The target is the UPF0102 protein Cphy_2398 from Lachnoclostridium phytofermentans.

Target sequence: MNKKVEGLTKETEAANYLSEQGYQILARNYRCRLGEIDIVARENGYLVFVEVKYRTNVEKGFPEEAITIQKQRRITNTAKYYLLVNRLPESTPCRFDVVVMLKEEIRLIKNAFDAYGS

Starting antibody Fv, with its heavy (HC) and light (LC) chains each numbered sequentially: VH: QVQLVQSGAEVKKPGSSVKVSCKASGGTISNYAINWVRQAPGQGLEWMGGIHNLFDITNYAQKFQGRVTITADKSTSTAYMELSSLRSEDTAVYYCAREDPQNIPLKTAMDVWGQGTTVTVSS VL: QSVLTQPPSASGTPGQRVTISCSGSSSNIGIFGANWYQQLPGTAPKLLIYDNDKRPSGVPDRFSGSKSGTSASLAISGLQSEDEADYYCAAIDLKTRGRVFGGGIKLTVL

Computed backbone of the complex, before any changes:
Amino acid sequence: MNKKVEGLTKETEAANYLSEQGYQILARNYRCRLGEIDIVARENGYLVFVEVKYRTNVEKGFPEEAITIQKQRRITNTAKYYLLVNRLPESTPCRFDVVVMLKEEIRLIKNAFDAYGS
Amino acid sequence: QVQLVQSGAEVKKPGSSVKVSCKASGGTISNYAINWVRQAPGQGLEWMGGIHNLFDITNYAQKFQGRVTITADKSTSTAYMELSSLRSEDTAVYYCAREDPQNIPLKTAMDVWGQGTTVTVSS
Amino acid sequence: QSVLTQPPSASGTPGQRVTISCSGSSSNIGIFGANWYQQLPGTAPKLLIYDNDKRPSGVPDRFSGSKSGTSASLAISGLQSEDEADYYCAAIDLKTRGRVFGGGIKLTVL
Repeated sequence: MNKKVEGLTKETEAANYLSEQGYQILARNYRCRLGEIDIVARENGYLVFVEVKYRTNVEKGFPEEAITIQKQRRITNTAKYYLLVNRLPESTPCRFDVVVMLKEEIRLIKNAFDAYGS
Repeated sequence: QVQLVQSGAEVKKPGSSVKVSCKASGGTISNYAINWVRQAPGQGLEWMGGIHNLFDITNYAQKFQGRVTITADKSTSTAYMELSSLRSEDTAVYYCAREDPQNIPLKTAMDVWGQGTTVTVSS
Repeated sequence: QSVLTQPPSASGTPGQRVTISCSGSSSNIGIFGANWYQQLPGTAPKLLIYDNDKRPSGVPDRFSGSKSGTSASLAISGLQSEDEADYYCAAIDLKTRGRVFGGGIKLTVL
């Protein structure tokens, strides 16, 4: 399977999982000049920006849960852009989550990192 | 195809109020922003304000702050703009326009416009 | 008074290429890019270009947009008589936290 098509399938699977966990999905594959965010959602009074990490080869184990500093910066800047475009104040309660997937097994890490430069 | 259908033309006296409606046909407004833009005769486009229906947030141009109220009824897919304390310089065509802030290619663009509502303020 | 500055008018002849300019700032076009609207006489504005250089479905490819720093440009190639209209640039403005339009430019096709 093409890695791009496989990634789209895994992001759909992550979105469905998040919905089952009570997340309201607002946007998928949100992109701007500053970066991209896999899933934007609302949960428990938070606006949640979600990174999806996956691996299909069980012999390698789960993908690393940690997000590199550069990736955190891109996600943070894209989230700030999202707030501005959507007329949301800087004080909007926000959270950065990670969904880590290995084949059919899913781990949700809430509040996986803080906003870079906040 | 979504269309924005506005209420009909109005003639008003100075000091009164006008409320213009903007109904989405063939879709909803629930996840969209609705902007209000006016155009006085022979003049350019002027943004008045808008409502973001996903987040229930309104914002207004400073010029109209205190005179304009923008609301929406998601159950009827209708947005409203009410302008109070009308003056002769408020004579204009008033447009509603949709913005899809979730779709990155269109995220700040007003991609669907209503037909316009002419409001004439005269004594 | 316009946050975005456009010349008041432009003209060209059929078949010519014309370029229409829009000057903004780092707090609007610089961050958010620009959109362009066409307004034919007696009609509502129509989205012509979004996100600097993208065309909605149904807009001919002879319309193109670009951004350089804090300025935006609309180019019309193969100018036709039906292109006679008012053209507006627009952007989000960080300082006002709202939407801003240029003053509009009347394009005359001779």

All structures and binding effects here are predicted from computer models, not measured.

Are HC Gln102Phe and LC Phe32Leu a good idea or a bad idea for binding? A bad idea: predicted binding drops sharply. In the parent, here the starting design, HC Gln102 in CDR-H3 hydrogen-bonds to target Tyr82 and Asn86, while LC Phe32 in CDR-L1 rests against target Tyr81 and Leu84. Phenylalanine cannot make those hydrogen bonds, and leucine offers less surface than a ring. Either could matter, but the mutant has no reliable pose to inspect.

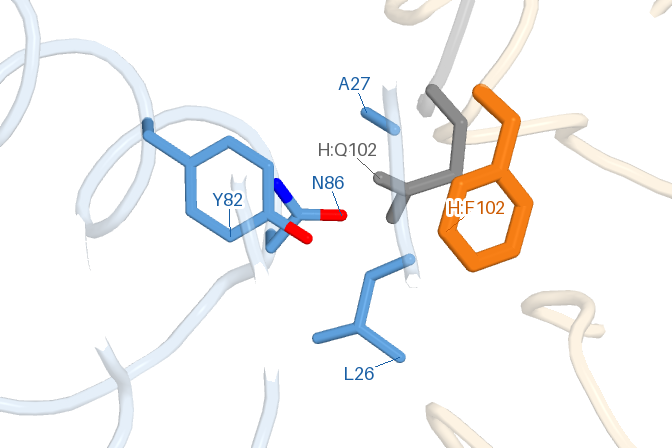
HC Gln102Phe, with the old side chain in gray, the new one in orange, and target Leu26, Ala27, Tyr82 and Asn86 in blue. Throughout, dashed lines are the polar contacts of just the one model drawn; some don't hold up in repeat predictions, and the text doesn't count them.

Suppose we introduce HC Leu54Phe and LC Arg97Phe: what happens to binding? It is predicted to fall steeply, so the parent stays. HC Leu54 in CDR-H2 only grazes target Leu26 and Arg42, and LC Arg97 in CDR-L3 only grazes target Leu84, Leu88 and Pro89. Light contact need not mean there is room for a rigid ring, though the mutant's placement is too uncertain to show the cause.

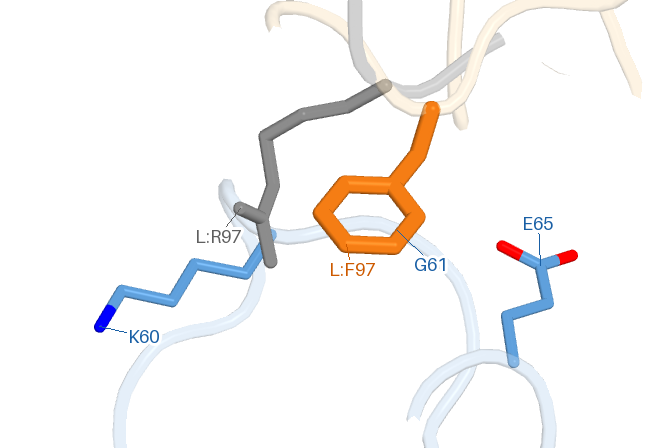
LC Arg97Phe, with the old binder laid onto the new pose and target Lys60, Gly61 and Glu65 drawn.

Would LC Ile31Tyr and LC Arg99Thr help or hurt the interaction? Neither, really: predicted binding is about the same, and the pair is not kept. The CDR-L1 tyrosine retains a backbone hydrogen bond to target Arg33 and adds packing against Arg33, Tyr81 and Leu84. The CDR-L3 threonine replaces a positive charge near target Arg87 with a hydrogen bond. However, the pose shifts, and Arg87 loses its hydrogen bonds to HC Asn35 and HC Asn59 and its packing with HC Ile57, which may cancel the gains.

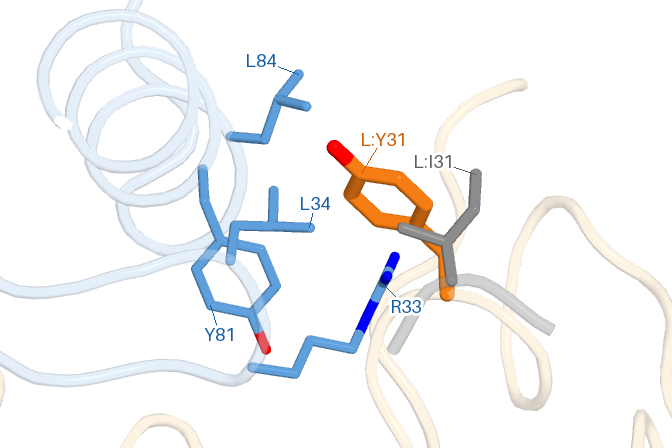
LC Ile31Tyr beside target Arg33, Leu34, Tyr81 and Leu84.

How about HC Ile57Asn with HC Gln102Asn, good idea or bad? Bad: computed binding is far weaker, and the parent stands. HC Ile57 in CDR-H2 lies against target Arg87, and asparagine would make that contact more polar. At HC 102, asparagine keeps the amide but may be too short to reach target Tyr82 and Asn86. Without a trustworthy model of the complex, both explanations are guesses.

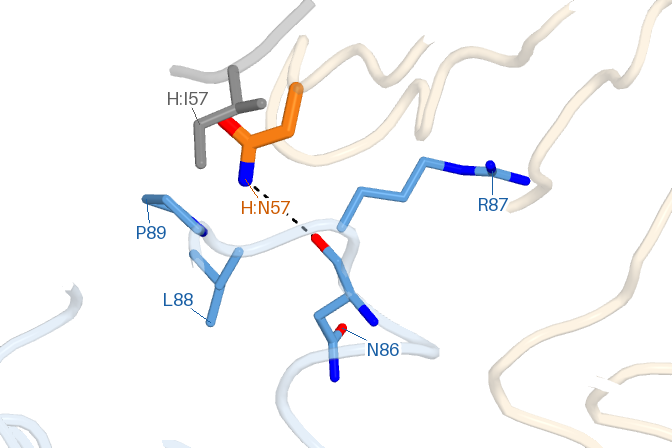
HC Ile57Asn with target Asn86, Arg87, Leu88 and Pro89.

What happens if HC Glu99Asp and HC Pro101Arg go into CDR-H3? Predicted binding decreases greatly, and both are discarded. The parent's HC Glu99 forms a salt bridge with target Arg87, and HC Pro101 brushes target Tyr30, Val85 and Asn86. No dependable pose emerges for the mutant. Plausibly the shorter acid reaches poorly, or arginine loosens the loop while bringing bulk and positive charge near the target's Arg87.

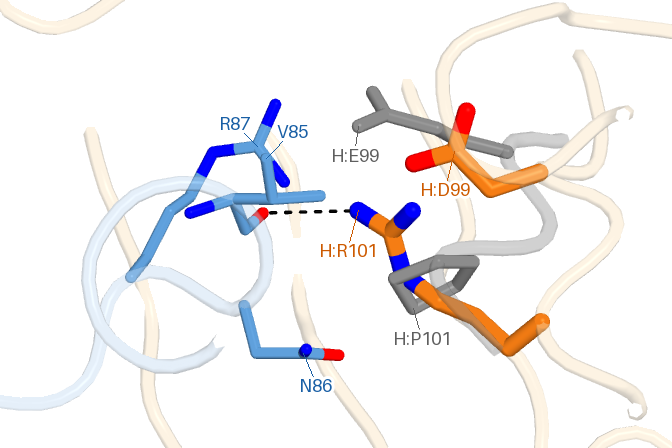
HC Pro101Arg and HC Glu99Asp with target Val85, Asn86 and Arg87.

Do HC Asn35Glu and HC Ile104Leu help or hurt? Neither, by prediction, so the parent is unchanged. In CDR-H1, glutamate turns a hydrogen bond with target Arg87 into a salt bridge. In CDR-H3, leucine keeps the contact with target Tyr30 and also reaches Arg31. Among other adjustments, HC Thr108 loses its packing against target Val85, so the local gains may be offset elsewhere.

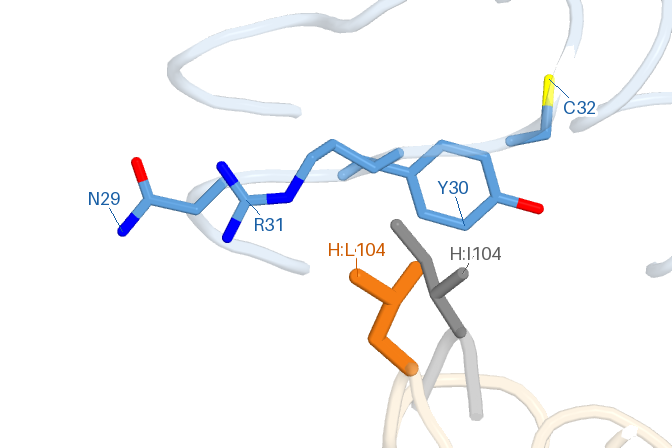
HC Ile104Leu beside target Asn29, Tyr30, Arg31 and Cys32.

Is pairing LC Ile31Tyr with LC Leu94Tyr a good idea or a bad one? A good one: predicted affinity rises, and this mutant becomes the parent. LC Tyr31 preserves the backbone bond to target Arg33 and spreads over Leu34, Tyr81 and Leu84. In CDR-L3, LC Tyr94 packs against target Leu84, which the leucine hardly reached. Covering this hydrophobic patch seems to outweigh HC Gln102 losing its packing with target Tyr82 and its bond to Asn86, though neither tyrosine can be credited alone.

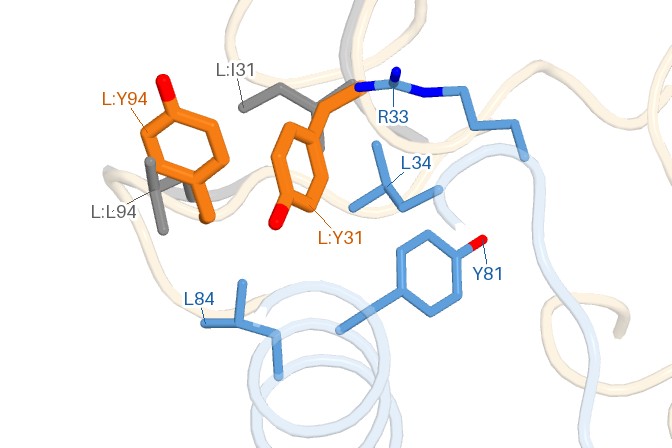
LC Ile31Tyr and LC Leu94Tyr with target Arg33, Leu34, Tyr81 and Leu84.

If we now introduce HC Lys107Phe and LC Arg97Val, what does binding do? It plunges in the prediction, and the parent stays. There, HC Lys107 in CDR-H3 lies against target Tyr30 and Tyr81 and hydrogen-bonds to the Arg31 backbone, while LC Arg97 bonds to the backbone of target Leu88. Neither new side chain can donate a hydrogen bond. That may be the trouble, although the mutant cannot be placed with confidence.

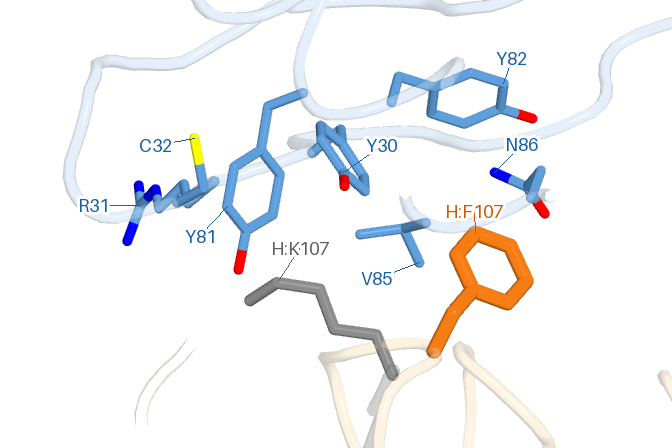
HC Lys107Phe with target residues including Tyr30, Arg31, Tyr81 and Val85.

Would HC Asn31Asp and LC Tyr31Phe help or hurt? They probably hurt predicted binding, and are not carried forward. HC 31, in CDR-H1, has no lasting target contact with either side chain. LC Phe31 lacks the hydroxyl but makes the same contacts as tyrosine. Farther away, HC Leu54 and HC Lys107 lose packing while HC Pro101 and HC Gln102 gain some, so the contacts give no clear explanation.

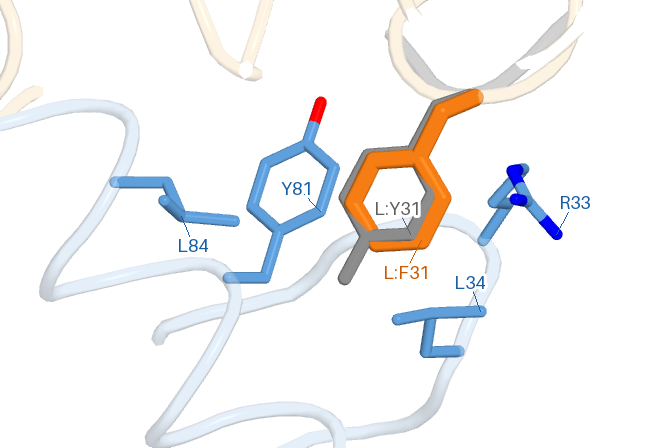
LC Tyr31Phe beside target Arg33, Leu34, Tyr81 and Leu84.

LC Tyr31Ile with LC Phe32Leu: good idea or bad idea? Bad; modelled binding drops, and the parent keeps both rings. Isoleucine holds the backbone bond to target Arg33 but gives up the packing against Leu34, Tyr81 and Leu84. Leucine still meets target Tyr81 and Leu84 but loses Val85. The smaller aliphatic side chains apparently cover this helix less well.

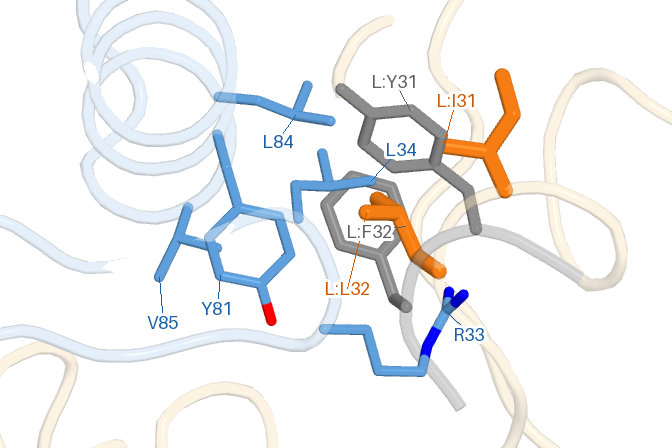
LC Phe32Leu and LC Tyr31Ile with target Arg33, Leu34, Tyr81, Leu84 and Val85.

What becomes of binding with HC Gln102Phe and HC Ile104Pro? It is predicted to weaken drastically, so both are dropped. In this parent HC Gln102 skims target Leu26 and Ala27, and HC Ile104 leans on target Tyr30. A bulky ring may not fit, or proline may distort CDR-H3, but there is no credible pose to check. Both mutants carrying HC Phe102 have fared very poorly, which casts suspicion on it without isolating it.

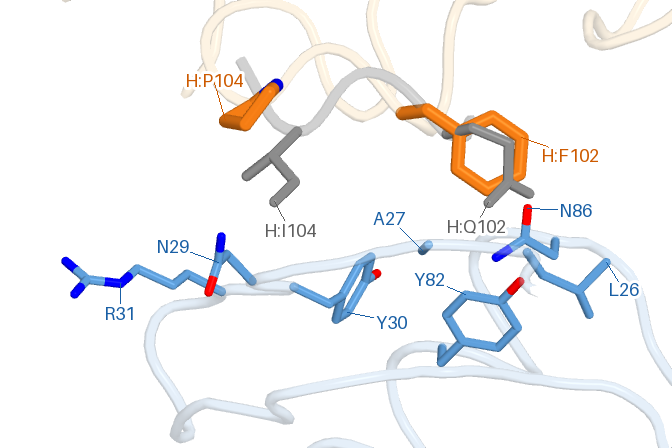
HC Gln102Phe and HC Ile104Pro with target residues including Leu26, Tyr30, Tyr82 and Asn86.

Will LC Asn52Asp and LC Arg99Thr help or hurt? They help predicted binding, giving a new parent. LC 52, in CDR-L2, makes no steady target contact before or after. LC Arg99 bonds to the backbone of target Val85 but puts a positive charge beside Arg87, whereas threonine hydrogen-bonds to that arginine. Nearby, HC Asn59 gains a bond to the Arg87 backbone as HC Asn35 loses its bond to that residue. Relief of repulsion is a reasonable inference, yet the same threonine brought no net gain earlier, so its context or its partner mutation may matter.

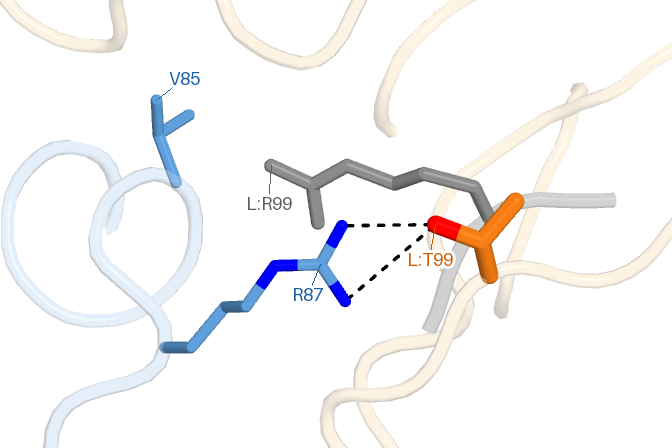
LC Arg99Thr beside target Val85 and Arg87.

Is it a good or bad idea to combine HC His52Glu and HC Glu99Gln? Neither, really: computed binding holds steady, and the parent remains. At HC 52 in CDR-H2, glutamate loses histidine's hydrogen bond to target Asn86 but forms a salt bridge with Arg87. At HC 99, glutamine reduces the existing salt bridge to a hydrogen bond. The negative charge in effect changes position, which may explain the even trade.

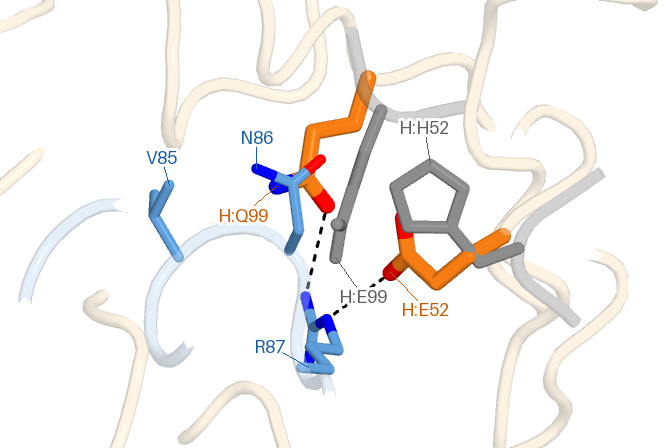
HC His52Glu and HC Glu99Gln with target Val85, Asn86 and Arg87.

Say we put LC Ile92Leu and LC Gly98Glu into CDR-L3: what happens? Predicted binding increases, and this mutant takes over as parent. Where isoleucine packs against target Arg87, the differently branched leucine reaches Val85 as well. Glutamate, like the glycine before it, scarcely touches target Arg87, though it could attract that residue from a distance. Shape, charge or both may be responsible.

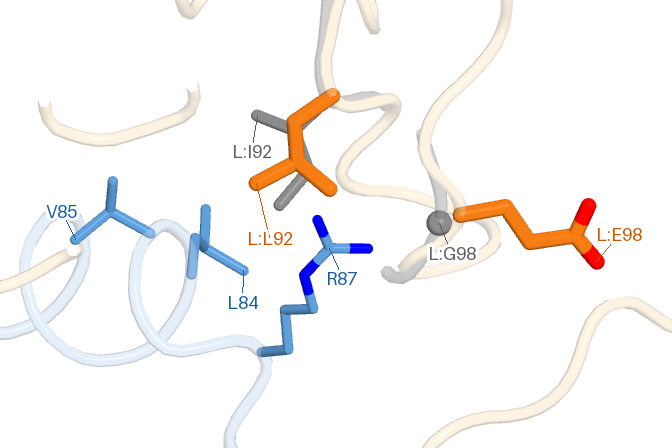
LC Ile92Leu and LC Gly98Glu with target Leu84, Val85 and Arg87.

Would HC Lys107Met and LC Phe32Trp help or hurt? Neither: expected binding hardly moves, and they are not adopted. Methionine rests against target Val85 just as lysine does in this parent, and tryptophan covers target Tyr81, Leu84 and Val85 as phenylalanine does. This suggests that a flexible chain suffices at HC 107 and that LC 32 tolerates a larger ring.

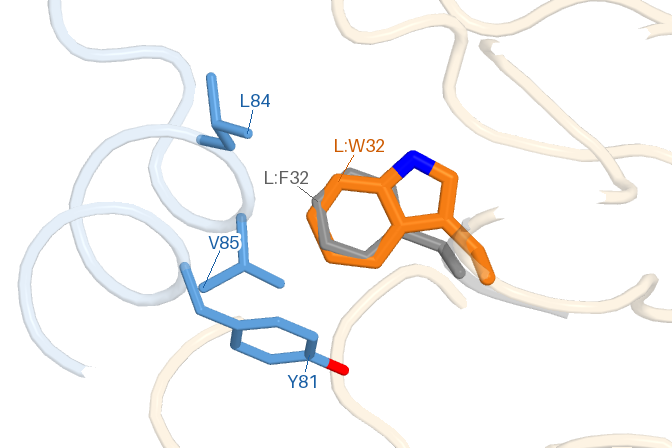
LC Phe32Trp beside target Tyr81, Leu84 and Val85.

And LC Tyr94Ile with LC Arg97Tyr, good idea or bad? Neither; predicted affinity stays level, so the parent is retained. Isoleucine maintains the contact with target Leu84. LC Tyr97 keeps arginine's backbone bond to target Arg87, exchanges packing against Pro89 for Leu84 and Leu88, and bonds to the Leu88 backbone. Meanwhile LC Leu92 slips off target Val85, perhaps offsetting those additions.

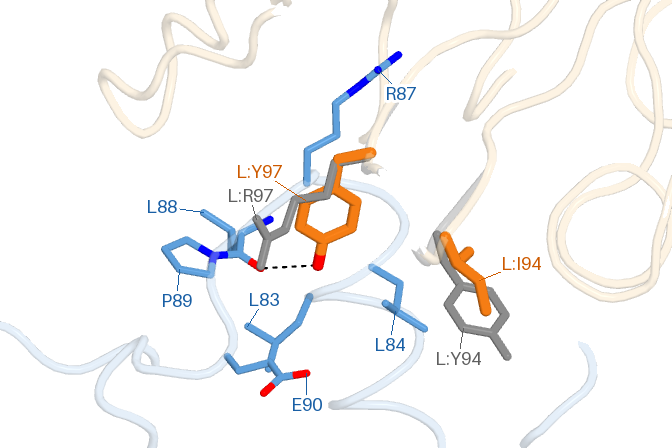
LC Arg97Tyr and LC Tyr94Ile with target residues including Leu84, Arg87, Leu88 and Pro89.

How does binding respond to HC Gln102Leu and HC Ile104Glu? It decreases in the prediction, and neither is kept. The parent's HC Gln102 hydrogen-bonds to target Tyr82 and Asn86, whereas leucine merely brushes Leu26. HC Glu104 still meets target Tyr30 but loses isoleucine's contact with Arg31, and CDR-H2 loses some packing against target Leu26 and Leu47. Removing a polar partner and placing a charge at a packing site could both contribute.

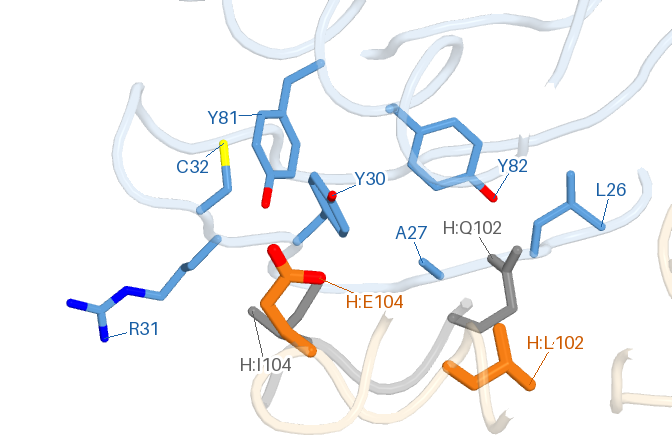
HC Ile104Glu and HC Gln102Leu with target residues including Leu26, Tyr30, Arg31 and Tyr82.

The best design overall carries LC Ile31Tyr, Asn52Asp, Ile92Leu, Leu94Tyr, Gly98Glu and Arg99Thr, with the heavy chain unchanged. It is predicted to bind far better than the start, and its interface is modelled with confidence.

Its sequence: VH: QVQLVQSGAEVKKPGSSVKVSCKASGGTISNYAINWVRQAPGQGLEWMGGIHNLFDITNYAQKFQGRVTITADKSTSTAYMELSSLRSEDTAVYYCAREDPQNIPLKTAMDVWGQGTTVTVSS VL: QSVLTQPPSASGTPGQRVTISCSGSSSNIGYFGANWYQQLPGTAPKLLIYDDDKRPSGVPDRFSGSKSGTSASLAISGLQSEDEADYYCAALDYKTRETVFGGGIKLTVL

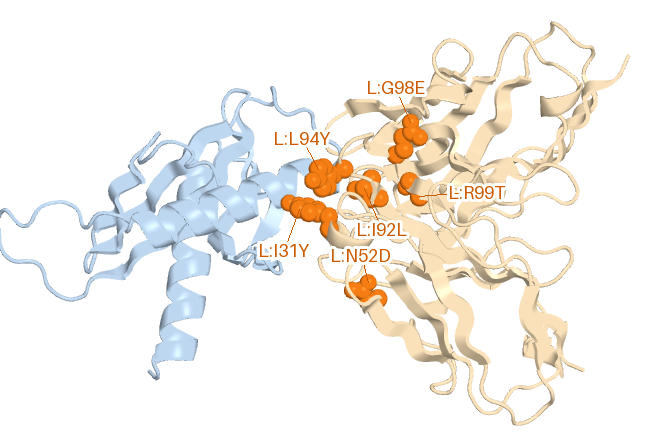
The whole final complex, with the target in pale blue, the binder in pale orange, and side chains that differ from the start as orange spheres.

What, then, does this target want from a binder? The predictions favor broad hydrophobic cover over its helical residues Tyr81, Leu84 and Val85. That means aromatic rings at LC 31 and LC 32, with tyrosine the best-supported choice at the first and phenylalanine or tryptophan at the second, backed by LC Leu92 and a packing side chain such as tyrosine at LC 94.

Around target Arg87, they favor an acidic partner such as HC Glu99 and neutral hydrogen-bonding neighbours such as LC Thr99 and HC Asn59. Target Tyr82 and Asn86 are best served by glutamine at HC 102, and target Tyr30 by isoleucine or leucine at HC 104. HC Phe55 also sits among target Leu26, Leu47, Tyr82, Asn86 and Leu88, although no mutant tests it.

Because the mutations come in pairs, the warnings are provisional. The predictions argue against swapping the CDR-L1 rings for smaller aliphatic side chains, replacing HC Gln102, bringing positive charge close to that of target Arg87, adding or removing proline in CDR-H3, and assuming that a lightly touching position has room for phenylalanine.